The starting design is a 79-residue minibinder that lays its first strand and second helix against the loops of its target, a ricin B lectin domain-containing protein. All structures and changes in binding described here are predicted rather than measured.

Target sequence: MAPIPNGVYAITKRGEQLITLMEPKDLALLLPPTGNPGEQEWEVEGRSDGTIVIRNLRHGTFLTYDNDPNVNEMIMGSTEPRPWALYQAAEPQTFHIVVPGGPIDGYELALDMSLLRIFPPRLALRPLEVADQRQAWRFESHE

Starting design: MRRYRSPHFFMVFMRRSEDGSGDRFDLRLYYRNDDGSYEYEYYELDEEELRELMEEVTRDNPFLLRWYEQMREFFRQFQ

The predicted pose of the binder on its target:
Amino acid sequence: MAPIPNGVYAITKRGEQLITLMEPKDLALLLPPTGNPGEQEWEVEGRSDGTIVIRNLRHGTFLTYDNDPNVNEMIMGSTEPRPWALYQAAEPQTFHIVVPGGPIDGYELALDMSLLRIFPPRLALRPLEVADQRQAWRFESHE
Amino acid sequence: MRRYRSPHFFMVFMRRSEDGSGDRFDLRLYYRNDDGSYEYEYYELDEEELRELMEEVTRDNPFLLRWYEQMREFFRQFQ
């Protein structure tokens, strides 16, 4: 059972950083509100196993990573749905976005900011630090 | 006199120089067209040039100024 209702959300960090897909299959990044319809809005749909899929409203592609999950794997759009697990974080309406299926090589992988020296930040899989609120994402409903 | 249009946002990629003389920056100033597509202006700058251009671009735009401050904080982690 997914911890949030199906619907359309902005997925954000503080400082007006919204997960954005500028092109259908490009790398995702954090931008301020752009006003471009749908590129920063994500349709969240729960699955029977309690995971979710996250589909960009403008492009119709899903938030994903390439092939097998690994540390520093970049986040992008794809026509293939990708399940994610949401773990409740410390603040209301915030969650860690986690590769489902439990630990791989002793740790879980979470959607996080990449270590690339590029601003605005790109996104990547990083080791989950469940107590680190800076790794969590706010889901703001856009009905 | 204003030299630059107010962009919708900007992107900066930081690179070390090949000769070790300091960091170089690739700056893109993004402008959105009415149909939702983007265009950008590209600059390759050293640190002083970036600061001067960003001061001009953000002068009368509080949201861009906030993004510039966030950019500075972001890059501080790589010191």

Binder Val12 and Met14 form backbone hydrogen bonds with target Phe119 and Arg117, respectively, while helix residues Trp67, Met71, Phe74 and Phe75 gather around that same phenylalanine. Binder Arg66 forms a salt bridge with target Glu16. This design is the current lead until another improves on it.

## Design 1

In p.Arg32Thr + p.Phe74Leu + p.Phe78Trp, the original arginine meets target Thr34 and Asn36, Phe74 touches target Ile118, Phe119 and Pro121, and Phe78 rests on target Arg117. Computed binding goes down sharply. Leu74 keeps only Phe119, and although Trp78 hydrogen-bonds to Arg117, binder Met14 loses its backbone bond there. Either loss could contribute.

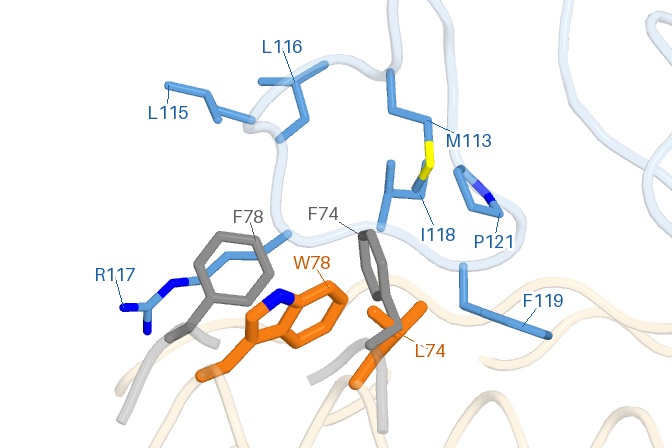
Swaps p.Phe74Leu + p.Phe78Trp near target Arg117 and Phe119, with old side chains gray, new ones orange and target residues blue. In every panel, a dashed line is a polar contact in that particular model; a bond that most other predictions lack is treated as absent in the text.

## Design 2

The swaps p.Met11Phe + p.Gly36Tyr + p.Trp67Asp affect three patches: Met11 touches target Met22, Leu29, Pro120 and Arg122; Gly36 bonds to target Asn36; Trp67 covers target Leu31, Pro32, Phe119 and Pro120. The combination is predicted to be damaging. Phe11 retains only Pro120 and Arg122, Tyr36 disengages, and Asp67 grazes a nonpolar surface that probably suits its charge poorly.

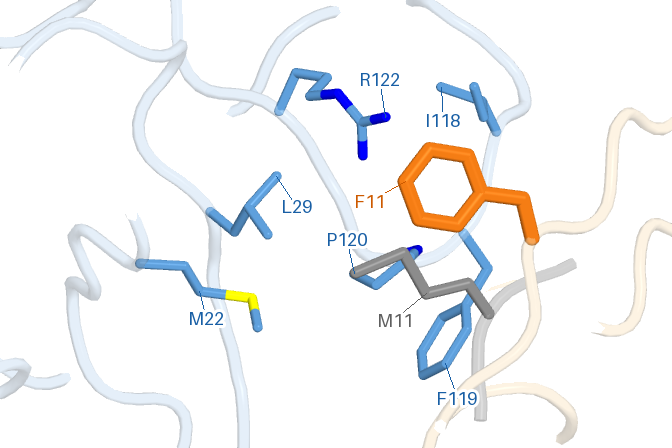
Swap p.Met11Phe with target Met22, Pro120 and Arg122.

## Design 3

Alone, p.Met11Val shortens the side chain reaching target Met22, Leu29, Pro120 and Arg122. Computed binding is essentially unchanged. Val11 sits against target Ile118 and Pro120, suggesting that a smaller hydrophobic contact suffices.

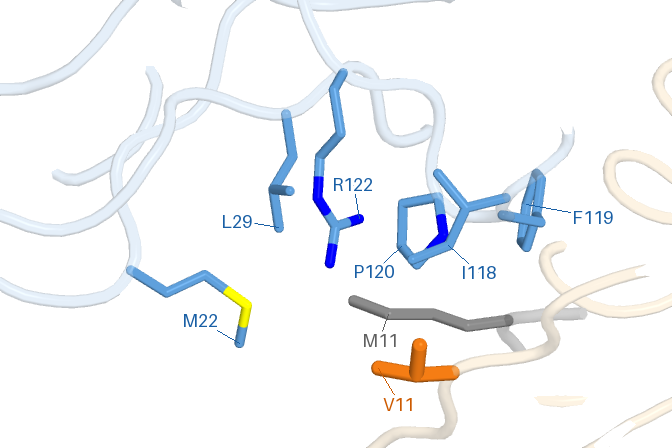
Swap p.Met11Val with target Met22, Ile118 and Pro120.

## Design 4

With p.Met11Leu + p.Arg32His + p.Phe78Glu, the same methionine changes alongside the partners of target Thr34, Asn36 and Arg117. The result is computed to be strongly unfavorable. Leu11 makes the contacts valine does, and His32 bonds to Asn36, but Glu78 forms no lasting salt bridge with Arg117. Lost packing against that arginine is a plausible cost.

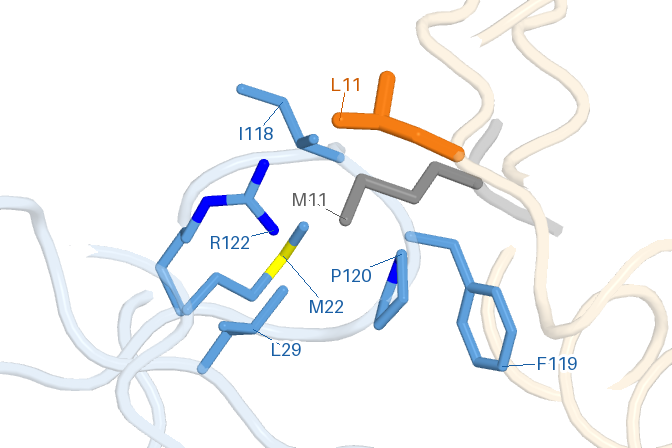
Swap p.Met11Leu beside target Ile118 and Pro120.

## Design 5

In p.Phe10Trp + p.Met11Leu + p.Phe78Gln, Phe10 initially skims target Phe119 and Pro120, Met11 occupies its patch around Pro120, and Phe78 meets target Arg117. Computed binding goes down. Trp10 stays peripheral, Leu11 touches only Pro120, and Gln78 still reaches Arg117. Binder Gln70 also leaves Phe119, so thinner packing overall may be responsible.

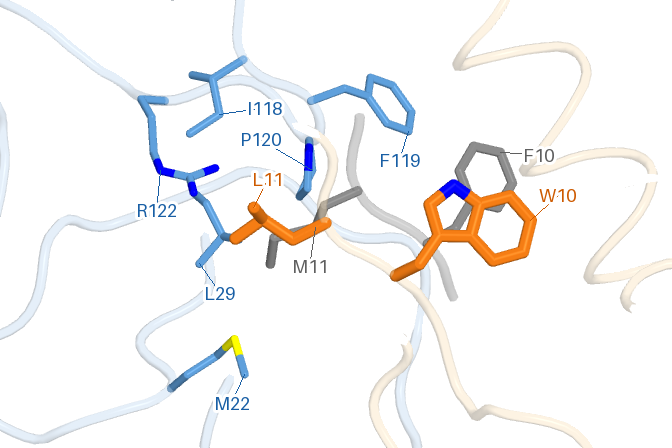
Swaps p.Phe10Trp + p.Met11Leu near target Phe119 and Pro120.

## Design 6

The set p.Met14Gln + p.Tyr30Phe + p.Arg32Lys replaces residues touching, in turn, target Arg117, Met22, and Thr34 with Asn36. It is predicted to be tolerated, without net gain. Gln14 adds a hydrogen bond to Arg117 and Lys32 bonds to Asn36, while Phe30 leaves Met22. Gains and losses may cancel.

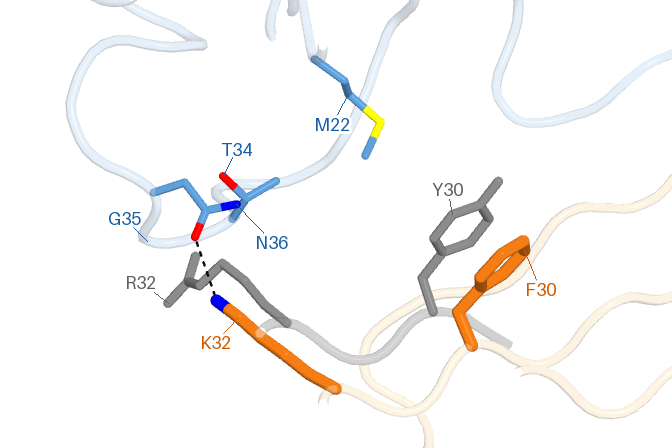
Swaps p.Tyr30Phe + p.Arg32Lys near target Met22, Thr34 and Asn36.

## Design 7

In p.Phe13Trp + p.Gln70Ile + p.Phe74Leu, the outgoing residues touch target Ile118, Phe119, and both of these plus Pro121, respectively. The swaps are computed to be unfavorable. Trp13 and Ile70 preserve their partners, whereas Leu74 again holds only Phe119, making the missing ring a likely contributor.

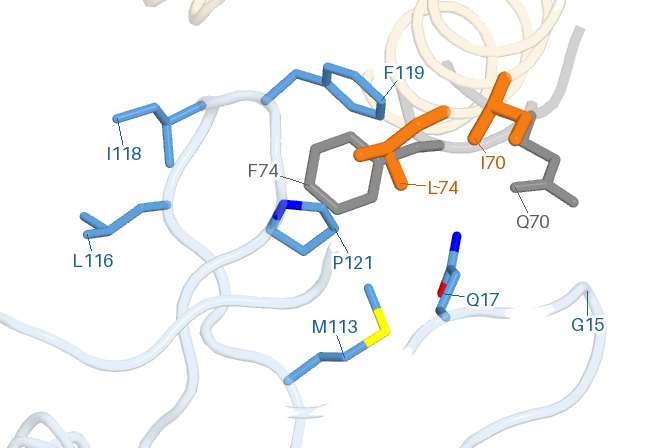
Swaps p.Gln70Ile + p.Phe74Leu around target Ile118, Phe119 and Pro121.

## Design 8

The single swap p.Phe74Gly removes the ring lying on target Ile118, Phe119 and Pro121. Computed binding falls steeply. Gly74 makes no stable contact, and the penalty belongs to this position alone. It probably reflects lost hydrophobic burial, perhaps compounded by glycine's weak helix propensity.

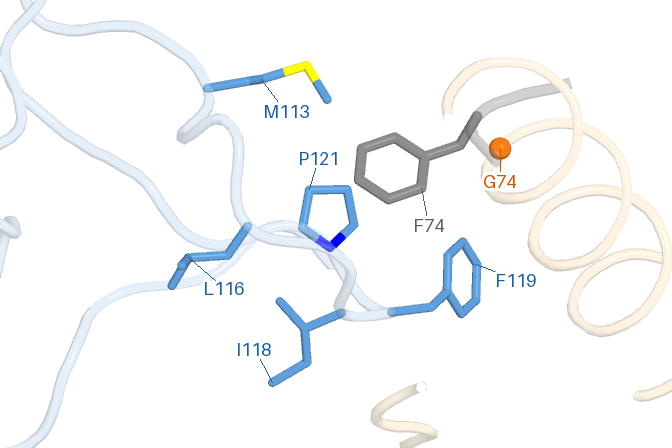
Swap p.Phe74Gly facing target Ile118, Phe119 and Pro121.

## Design 9

The combination p.Val12Ile + p.Trp67Lys + p.Phe74Tyr alters the backbone partner of target Phe119 and two rings that flank it. It is predicted to be damaging. Ile12 keeps the backbone bond, and Lys67 retains only target Pro32. Tyr74 bonds to the backbone of target Leu116 but leaves target Ile118. Added polarity may compensate poorly for lost packing.

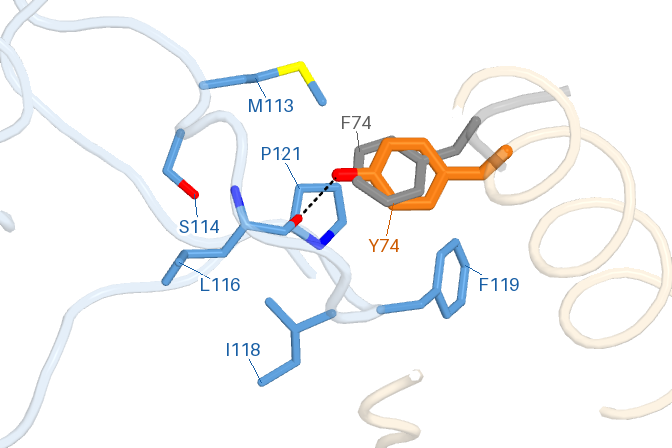
Swap p.Phe74Tyr with target Leu116, Phe119 and Pro121.

## Design 10

In p.Phe9Val + p.Arg32His + p.Phe78Ile, Phe9 starts against target Met22 and Leu31, Arg32 against target Thr34 and Asn36, and Phe78 against target Arg117. Computed binding declines. Val9 keeps only Leu31, His32 bonds to Asn36, and Ile78 stays on Arg117. The smaller side chains probably bury less surface, though no swap is isolated.

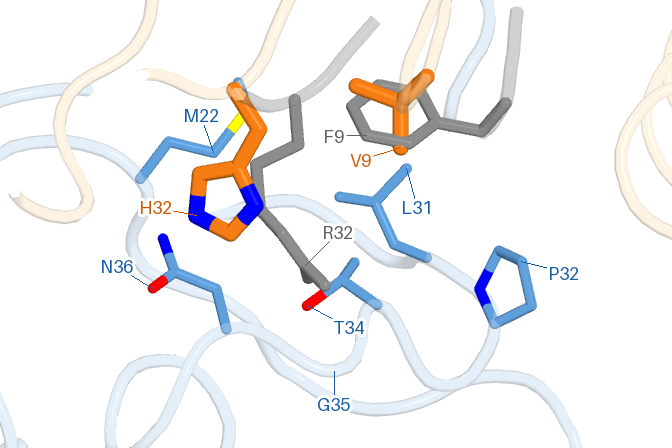
Swaps p.Phe9Val + p.Arg32His near target Met22, Leu31 and Asn36.

## Design 11

The helix swaps p.Met71Thr + p.Phe74Val + p.Phe78Gln replace side chains lining the target loop from Arg117 to Pro121. The predicted damage is large. Thr71 and Val74 both touch target Phe119, and Gln78 gains a backbone bond to Arg117, but position 74 loses target Ile118 and Pro121. Two β-branched residues may also weaken the helix.

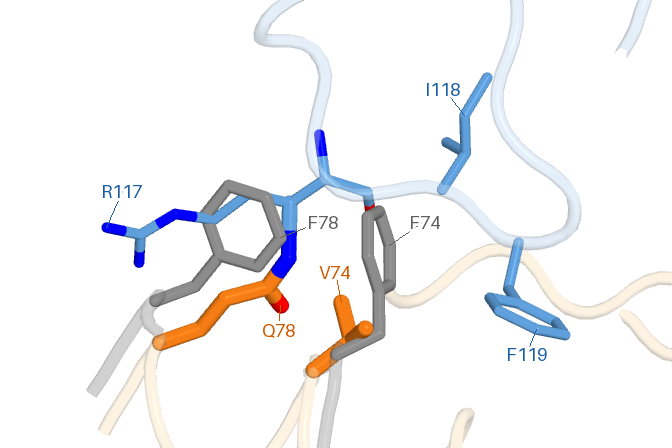
Swaps p.Phe74Val + p.Phe78Gln near target Arg117, Ile118 and Phe119, with the old binder superimposed on the new pose.

## Design 12

In p.Gly36Ser + p.Trp67Asn + p.Met71Phe, the original residues meet target Asn36, the nonpolar patch around target Pro32, and target Phe119, respectively. This is computed to be unfavorable. Ser36 loses the Asn36 bond, Asn67 keeps Pro32 and Phe119, and Phe71 stays on Phe119. Binder Phe75 leaves that residue, possibly crowded out by the new ring.

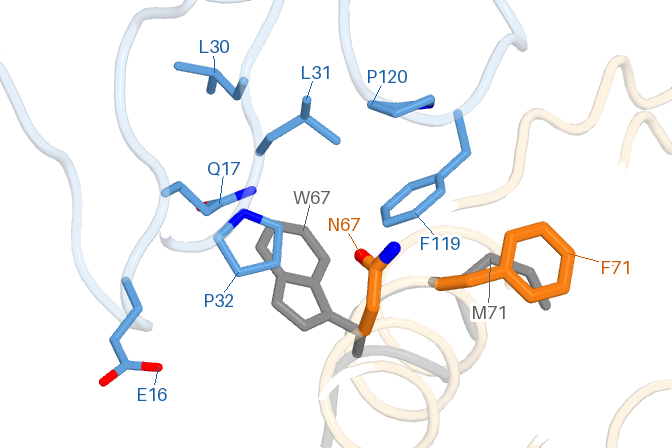
Swaps p.Trp67Asn + p.Met71Phe beside target Pro32 and Phe119.

## Design 13

By itself, p.Trp67Gln exchanges the ring covering target Leu31, Pro32, Phe119 and Pro120 for an amide. Computed binding holds about level. Gln67 touches only Pro32, so the contacts do not explain this tolerance. Losing the tryptophan is evidently insufficient to account for Designs 2, 9 and 12.

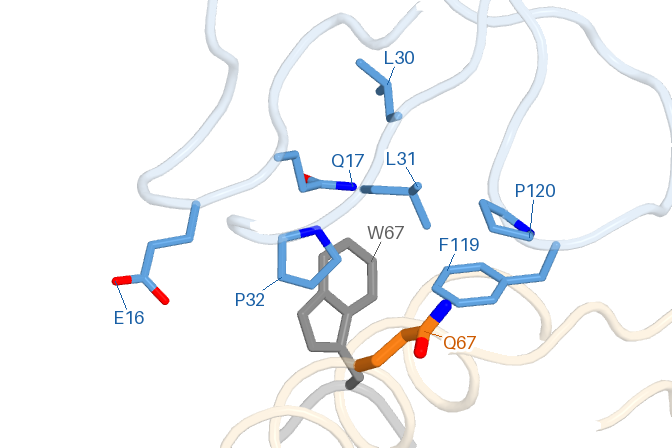
Swap p.Trp67Gln with target Leu31, Pro32 and Phe119.

## Design 14

The swap p.Trp67Phe puts a smaller ring in place of the tryptophan on that same patch. The predicted effect is neutral. Phe67 preserves contact with target Leu31, Pro32, Phe119 and Pro120, as might be expected of a conservative aromatic exchange.

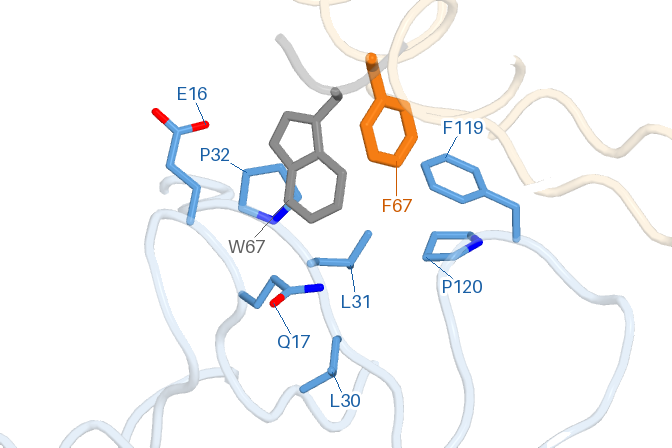
Swap p.Trp67Phe with target Leu31, Pro32 and Pro120.

## Design 15

In p.Met14Gln, the outgoing methionine both leans on target Arg117 and pairs with its backbone. Computed binding goes up, and this design becomes the current lead. Gln14 retains just the backbone bond, so the contacts offer no clear reason. Its companion swaps in Design 6 may mask the benefit.

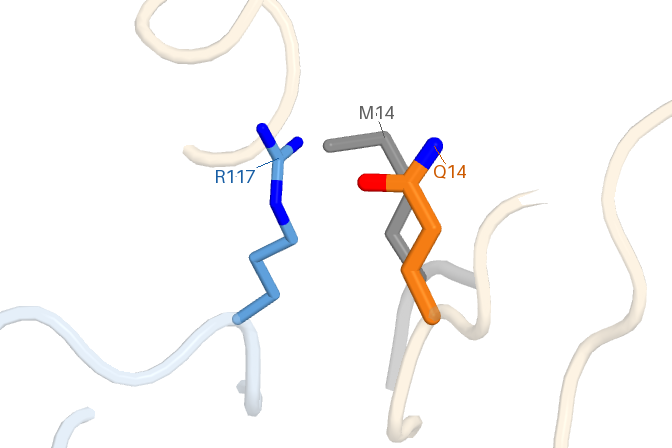
Swap p.Met14Gln beside target Arg117.

## Design 16

With Gln14 carried forward, p.Arg66Ala removes an arginine that pairs with target Glu16 in the starting design but lacks a stable partner in the current lead. The swap is computed to be unfavorable. Ala66 has no stable partner either, binder Tyr38 loses a hydrogen bond to target Asn36, and Gln14 gains one to target Arg117. The cause is unclear, though longer-range attraction to Glu16 could matter.

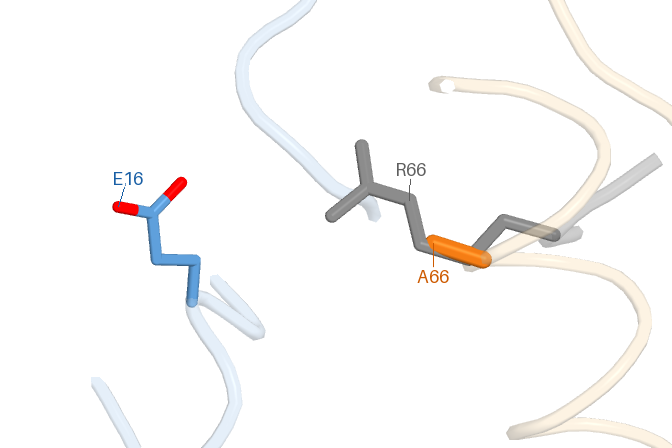
Swap p.Arg66Ala near target Glu16.

## Design 17

In p.Tyr30Glu + p.Trp67Met + p.Phe74Trp, Tyr30 initially touches target Met22, Trp67 covers the patch around target Pro32, and Phe74 meets target Ile118, Phe119 and Pro121. The set is predicted to be advantageous and is kept. Glu30 disengages, and Met67 holds target Leu31, Pro32 and Phe119. Trp74 spans target Met113, Phe119 and Pro121 and hydrogen-bonds to the Ile118 backbone. Its larger ring and NH donor offer a plausible explanation, but the swaps are not tested separately.

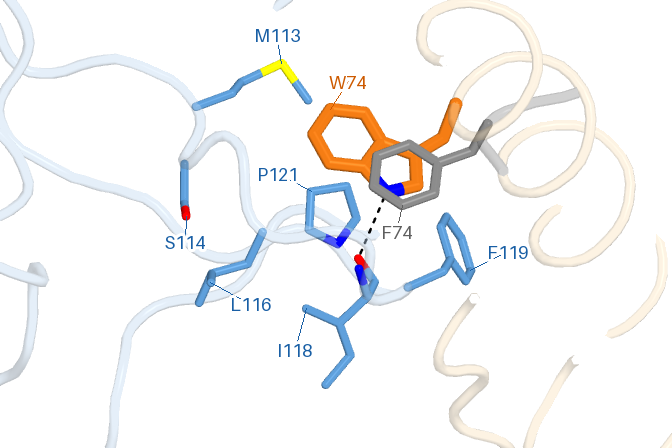
Swap p.Phe74Trp among target Met113, Ile118, Phe119 and Pro121.

## What the predictions favor

The best design overall is Design 17, carrying p.Met14Gln + p.Tyr30Glu + p.Trp67Met + p.Phe74Trp. Its computed binding is far above that of the start, and its interface is confidently predicted.

Final sequence: MRRYRSPHFFMVFQRRSEDGSGDRFDLRLEYRNDDGSYEYEYYELDEEELRELMEEVTRDNPFLLRMYEQMREWFRQFQ

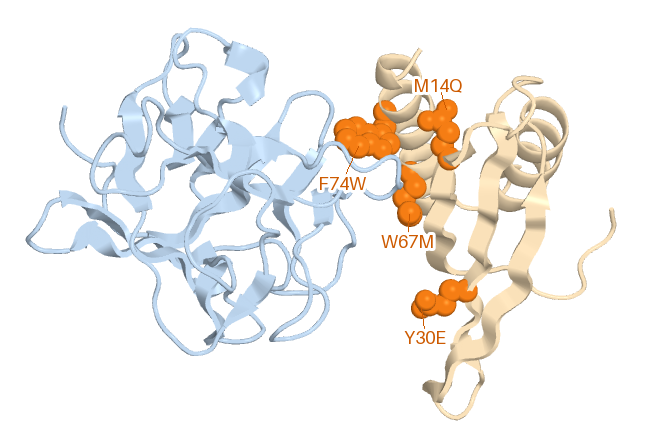
The final complex, with the target pale blue, the binder pale orange and side chains that differ from the start as orange spheres.

The predictions favor a binder that grips the target loop from Arg117 to Pro121 in two ways: backbone pairing through binder positions 12 and 14, with glutamine preferred to methionine at 14, and hydrophobic packing from helix positions 71, 74, 75 and 78. Position 74 appears to want a large aromatic, since every design with glycine, valine or leucine there loses computed binding. Arg66 is worth retaining, as is Phe78, although the evidence for the latter comes only from combined swaps.

Binder position 11 accepts valine, and position 67 accepts phenylalanine, glutamine or, in combination, methionine. Charged residues at 67 or 78 appear only in unfavorable combinations. Above all, the predictions argue against shrinking the side chain at position 74, where the binder covers target Phe119 and Pro121.